Scientist: The target is gamma-glutamylcyclotransferase from an Acidobacteriota bacterium: MHPDPGYILFYGTLMSGFALRRRTAIDALLRYVGRGSVRGALFDLGPYPAAVRAEGTVRGEVYAVTDPAALLPLVDAVECYLPDDPARSEYIRAPAPVAVEGGPDRTAWIYYYAQPLAGAAWIPSGDYREYIIRTRRRPSPLGASGGPRTAL

The starting design is a 78-residue minibinder: SKEEDIRDAAAFGILVYLFNAQQKTKNIPILKEIKQGLEDAIEAMKSLSEDFYIQLSMIARKMIKVVEEKIAEEEAKQ

All structures and effects on binding here are computed predictions, not measurements.

The first mutant is D8Q/D51N. Binder Asp8 forms a salt bridge with target Arg23, which binder Asp51 only grazes. Is this likely to strengthen binding?

Colleague: No, it is predicted to weaken it. Gln8 hydrogen-bonds to Arg23, while Asn51 makes no lasting contact. Neutral amides probably suit that positive charge less well than acids do.

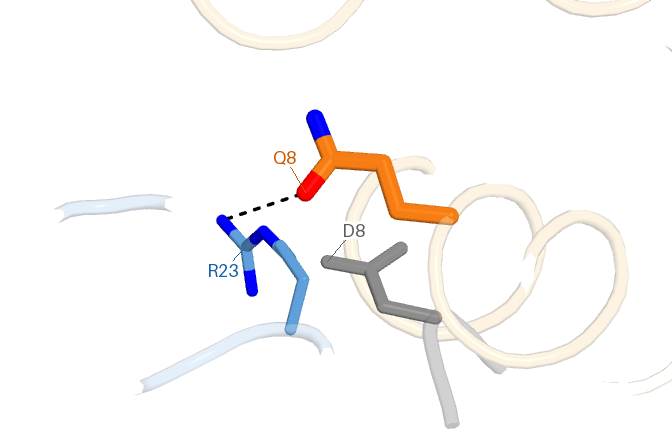
D8Q beside target Arg23, with the old side chain gray, the new one orange and the target blue. Throughout, dashed lines are the polar contacts of just the one model drawn; the description keeps to bonds found in a majority of the models.

Scientist: Binder Val16 rests against target Leu74 and Ala77, and binder Gln22 brushes target Leu82. How would you characterise V16E/Q22I?

Colleague: Predicted binding is impaired, so the starting design remains the current lead. Glu16 keeps the same neighbours, and Ile22 has no steady partner. Placing a charge against nonpolar side chains may be the cost.

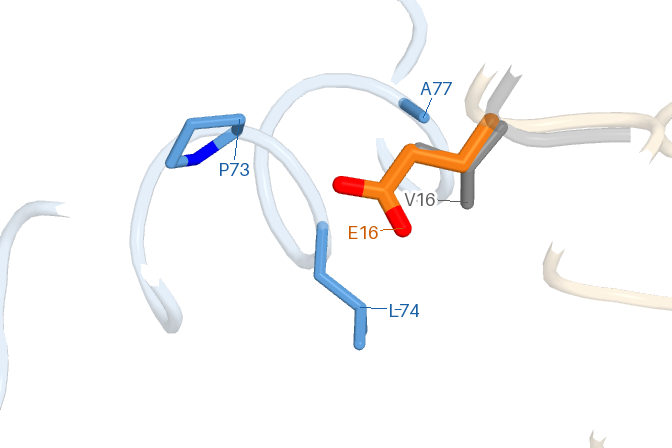
V16E with target Pro73, Leu74 and Ala77.

Scientist: Binder Phe12 sits against target Thr24, Leu74 and Val78, and binder Val66 against target Leu82 and Arg88. Will F12Y/V66H engage the target more strongly?

Colleague: No, far less strongly in the prediction. The binder shifts, with Tyr12 hydrogen-bonding to the backbone of Leu74 and His66 leaving Arg88 for target Asp84 and Asp85. Both edits add polar groups where nonpolar packing may fit better.

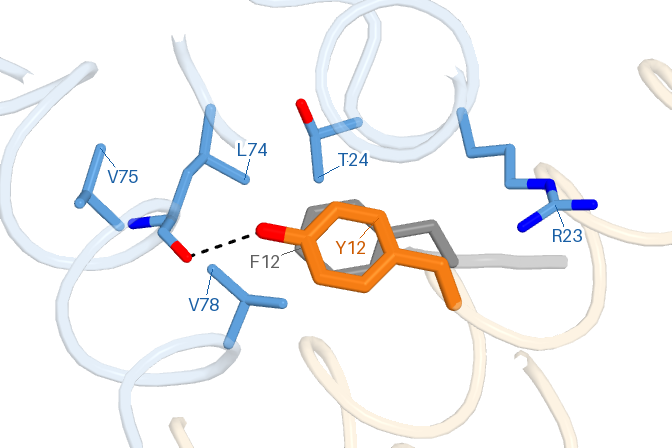
F12Y among target Thr24, Leu74 and Val78.

Scientist: Binder Phe52 touches target Arg23, while binder Gln55 lies against target Leu20 and hydrogen-bonds to its backbone. Might F52A/Q55R bind more poorly?

Colleague: No, it is expected to bind better and becomes the current lead. Ala52 still touches Arg23, while Arg55 reaches target Leu142 and the backbone of Pro141. Binder Asp51 gains a salt bridge with Arg23, perhaps because alanine leaves more room, though either edit could be responsible.

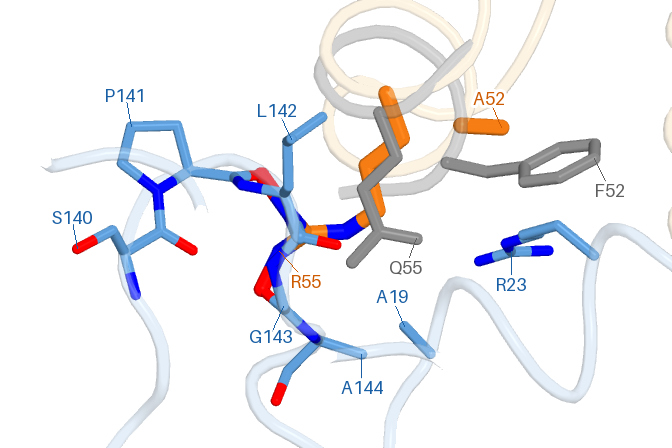
F52A/Q55R with target Arg23, Pro141 and Leu142.

Scientist: R55I/K62H replaces that arginine, beside Pro141 and Leu142, along with binder Lys62, which hydrogen-bonds to target Tyr48 and pairs with target Glu90. Does it reduce affinity?

Colleague: Yes, predicted affinity falls sharply. Ile55 settles against target Ala19 and Leu20. His62 keeps the Tyr48 hydrogen bond but loses the Glu90 salt bridge, a plausible penalty for a shorter, mostly neutral side chain.

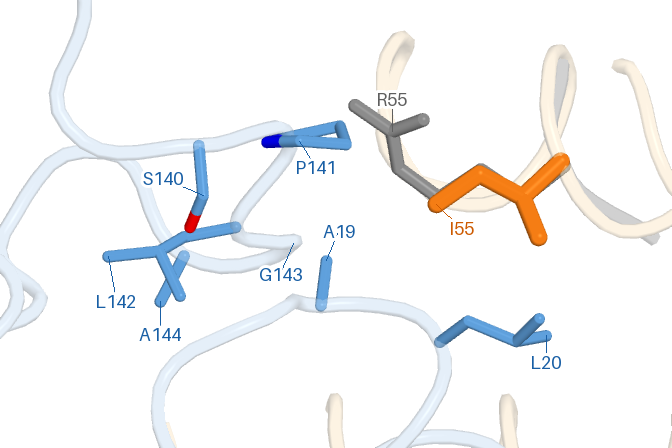
R55I with target Ala19, Leu20, Pro141 and Leu142.

Scientist: Binder Gln23 and Val66 both touch target Leu82, and Val66 also meets target Arg88. In what direction, if any, would Q23V/V66Q move binding?

Colleague: Steeply downward, as modelled. Val23 hardly reaches the target. Gln66 adds hydrogen bonds to the target backbone at Cys80 and Arg88, but these may not repay burying a polar group and loosening the contact with Leu82.

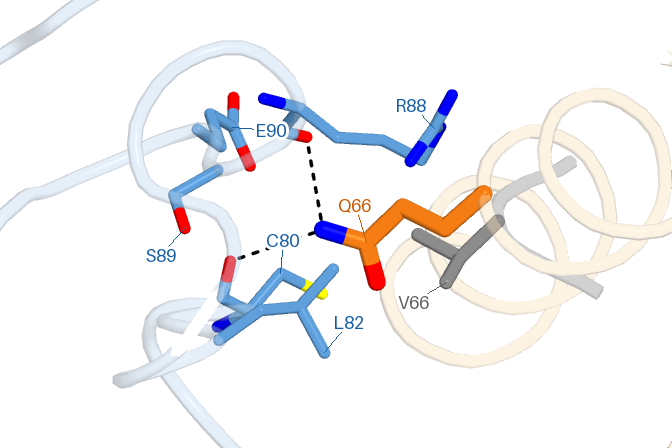
V66Q with target Cys80, Leu82 and Arg88.

Scientist: Binder Asp51 and Lys62 form salt bridges with target Arg23 and Glu90, respectively. Is D51Y/K62L likely to strengthen binding?

Colleague: No, predicted binding is much weaker. The binder docks differently, with Tyr51 at target Ser140, Leu142 and Gly143, and Leu62 at target Ala77, Cys80 and Leu82. The lost charge pairs probably help set its orientation.

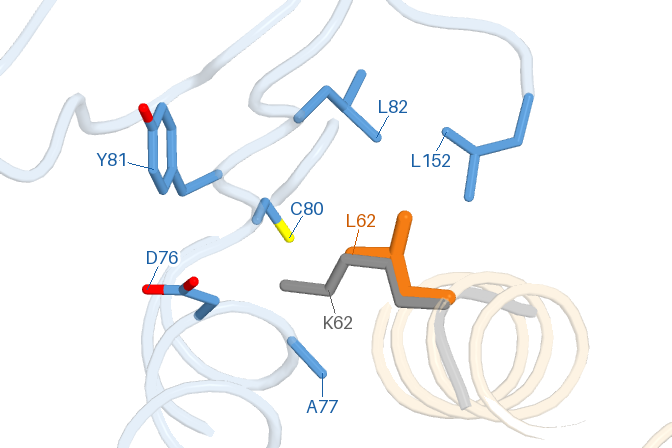
K62L near target Ala77, Cys80 and Leu82, with the old binder laid onto the new pose.

Scientist: Binder Asn27 lies in a loop with no steady target contact, while binder Arg55 meets target Pro141 and Leu142. How would you characterise N27S/R55Q?

Colleague: Predicted binding is greatly improved, making this the current lead. The restored Gln55 touches target Leu20 and now hydrogen-bonds to target Arg23, so glutamine may work well alongside binder Ala52. Ser27 could also contribute, though it has no target contact to explain how.

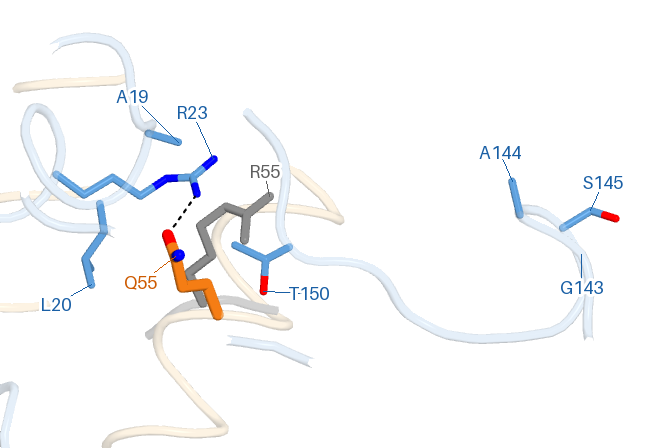
R55Q with target Ala19, Leu20 and Arg23.

Scientist: Binder Met63 touches target Ala77, and binder Lys70 touches target Arg88. Might M63I/K70L bind more poorly?

Colleague: No, similar binding is expected, and the current lead stays. Ile63 loses its contact and Leu70 only skims Arg88, suggesting that both original contacts are peripheral.

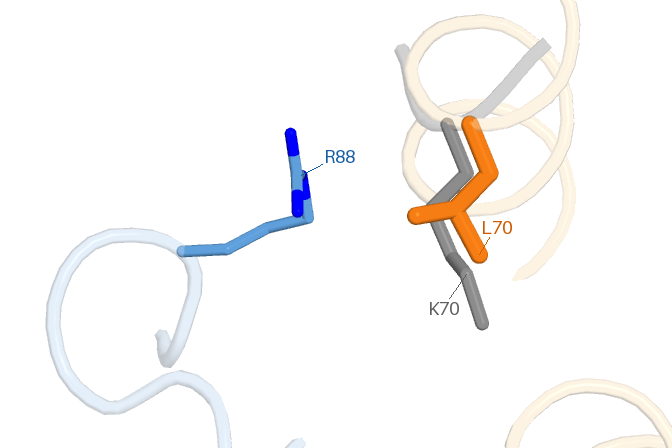
K70L beside target Arg88.

Scientist: Binder Asp51 and Gln55 hold target Arg23 through a salt bridge and a hydrogen bond. Does D51E/Q55E reduce affinity?

Colleague: No, computed affinity is about the same, and neither edit is kept. Glu51 makes only glancing contact, but Glu55 takes over the salt bridge, which probably compensates.

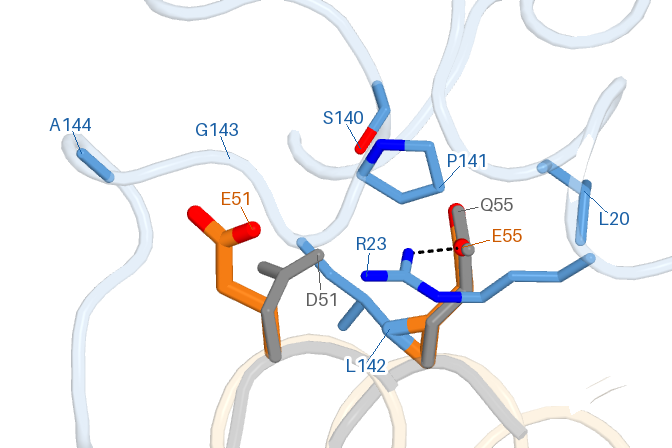
D51E/Q55E with target Leu20, Arg23 and Leu142.

Scientist: With binder Gln55 on target Leu20 and Arg23, and binder Lys70 on target Arg88, which way would Q55D/K70L move binding?

Colleague: Predicted binding stays put, as does the current lead. Leu70 touches Arg88, and Asp55 pairs with Arg23 as binder Asp51 lets go. Again, one salt bridge seems to substitute for another.

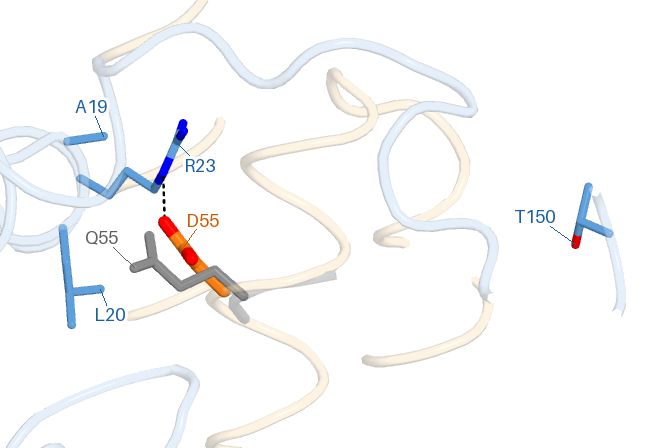
Q55D with target Leu20 and Arg23.

Scientist: Binder Lys62 bonds to target Tyr48 and Glu90, and binder Val66 lies against target Leu82 and Arg88. Is K62I/V66D likely to strengthen binding?

Colleague: No, a large loss is predicted. The binder shifts, leaving Ile62 on target Cys80 and Asp66 on Leu82 alone. Isoleucine cannot replace lysine's polar bonds, and aspartate probably suits the leucine surface poorly.

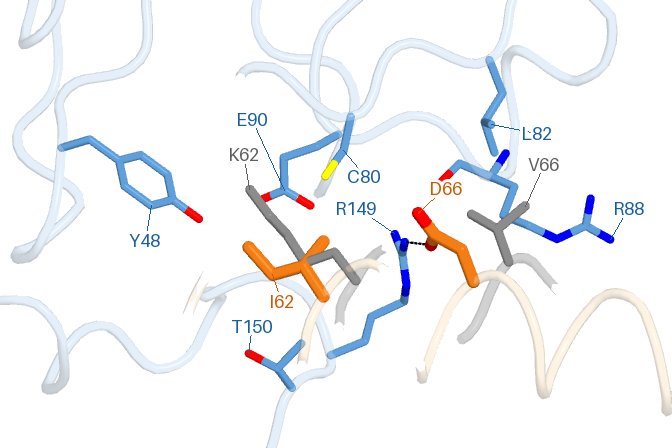
K62I/V66D with target Tyr48, Cys80, Leu82, Arg88 and Glu90.

Scientist: Binder Ala52 touches target Arg23, and binder Lys70 touches target Arg88. How would you characterise A52Y/K70Y?

Colleague: Modelled binding is severely impaired. Tyr52 hydrogen-bonds to the backbone of Arg23, and Tyr70 to target Asp85. However, binder Asp51 and Gln55 lose their bonds to Arg23, so bulk at position 52 may disrupt that network.

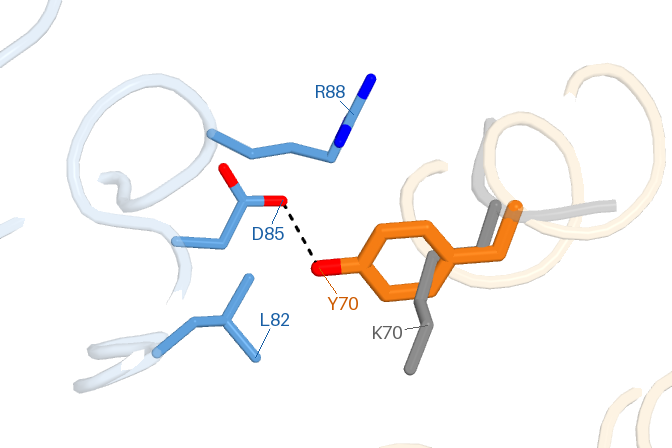
K70Y with target Leu82, Asp85 and Arg88.

Scientist: Binder Phe12 covers target Thr24, Leu74 and Val78, while binder Phe19 covers target Ala77, Cys80, Tyr81 and Leu82. Will F12S/F19L engage the target more strongly?

Colleague: No, it is expected to engage far less strongly. The binder cannot be placed reliably, so its new contacts are unknown. The two rings probably supply nonpolar packing that the smaller side chains cannot match.

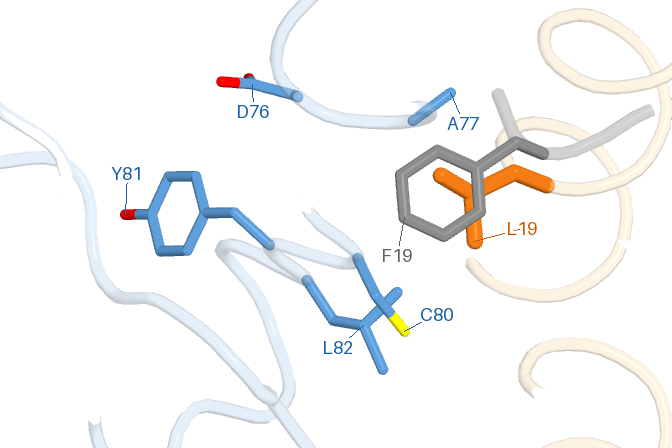
F19L with target Ala77, Cys80, Tyr81 and Leu82.

Scientist: F19D/A52T changes binder Phe19 on that same patch, plus binder Ala52 beside target Arg23. Might it bind more poorly?

Colleague: Yes, much poorer binding is expected. Again, no dependable arrangement emerges. Swapping a ring for a charge on a largely nonpolar surface is a likely cause, although Thr52 may contribute.

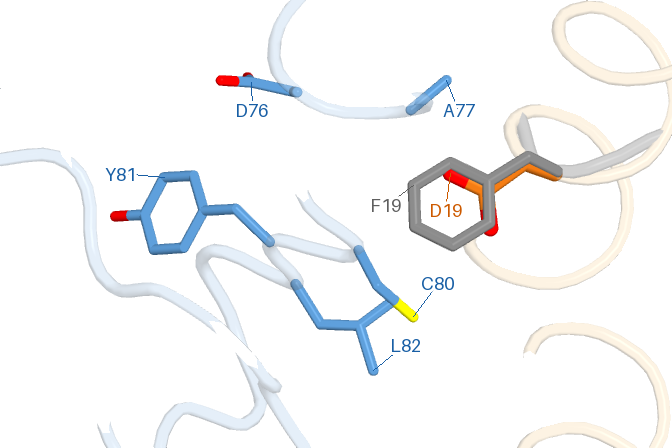
F19D near target Ala77, Cys80, Tyr81 and Leu82, with the mutant laid onto the earlier design's pose.

Scientist: K62F/V66L replaces the binder's lysine at target Tyr48 and Glu90, and its valine at target Leu82 and Arg88. Does it reduce affinity?

Colleague: Yes, it reduces predicted affinity. Leu66 keeps valine's partners, while Phe62 touches target Cys80, Ser89, Glu90 and Gln115. That packing apparently cannot make up for lysine's hydrogen bond and salt bridge.

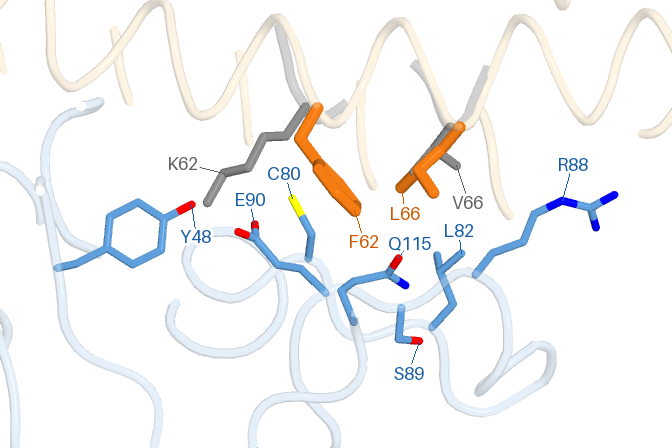
K62F/V66L with target Tyr48, Leu82, Arg88 and Glu90.

Scientist: Binder Gln22 grazes target Leu82, and binder Val66 contacts target Leu82 and Arg88. In what direction would Q22V/V66D move binding?

Colleague: Sharply downward in the prediction. Val22 has no stable contact, Asp66 loses Arg88, and binder Gln23 comes off Leu82. Binder Glu73 also ends up near the like-charged target Asp85. An acid at position 66 probably disturbs the local packing despite the nearby arginine.

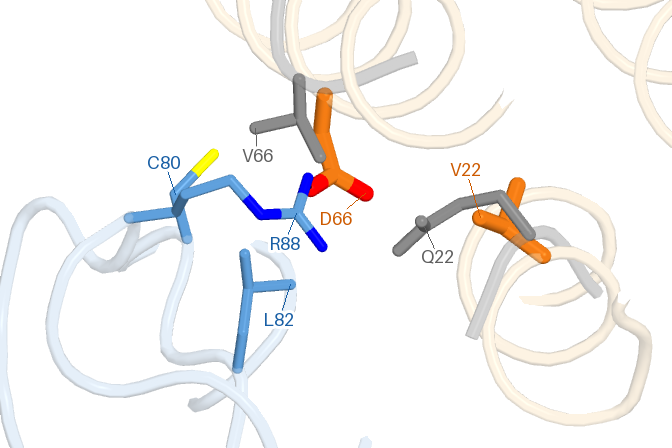
Q22V/V66D with target Cys80, Leu82 and Arg88.

Scientist: Which design ranks best overall?

Colleague: The one carrying N27S/F52A, which is predicted to bind far better than the start: SKEEDIRDAAAFGILVYLFNAQQKTKSIPILKEIKQGLEDAIEAMKSLSEDAYIQLSMIARKMIKVVEEKIAEEEAKQ

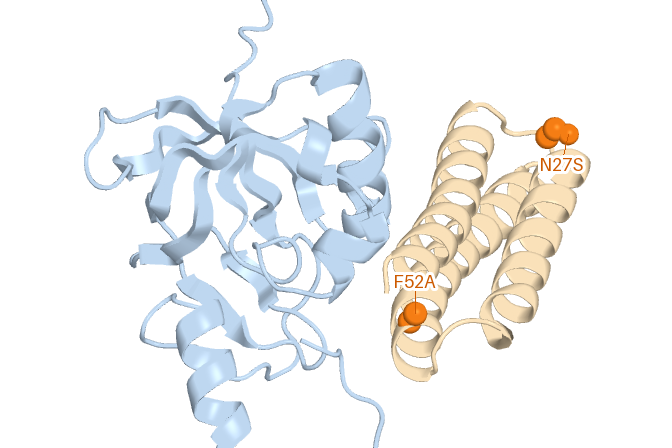
The final complex, with the target pale blue, the binder pale orange and the N27S/F52A side chains as orange spheres.

Scientist: So what does this target want from a binder?

Colleague: The edits come in pairs, so individual roles are inferred. On the binder's first helix, the predictions favor nonpolar Phe12, Val16 and Phe19 against the target surface from Leu74 to Leu82. On its third helix, they favor Lys62 for target Tyr48 and Glu90, and a compact, nonpolar Val66. Binder Glu69 and Glu73 pair with target Arg88.

Around target Arg23, they favor acidic Asp8 on the binder, a small Ala52, and an acid at position 51 or 55. Glutamine, glutamate and aspartate all appear acceptable at 55. Ser27 stays in the loop, its role unexplained.

They argue against shrinking the phenylalanines, putting polar groups at binder positions 12, 16, 19 or 66, crowding position 52, or removing the charge at 62. New hydrogen bonds do not appear to offset such losses.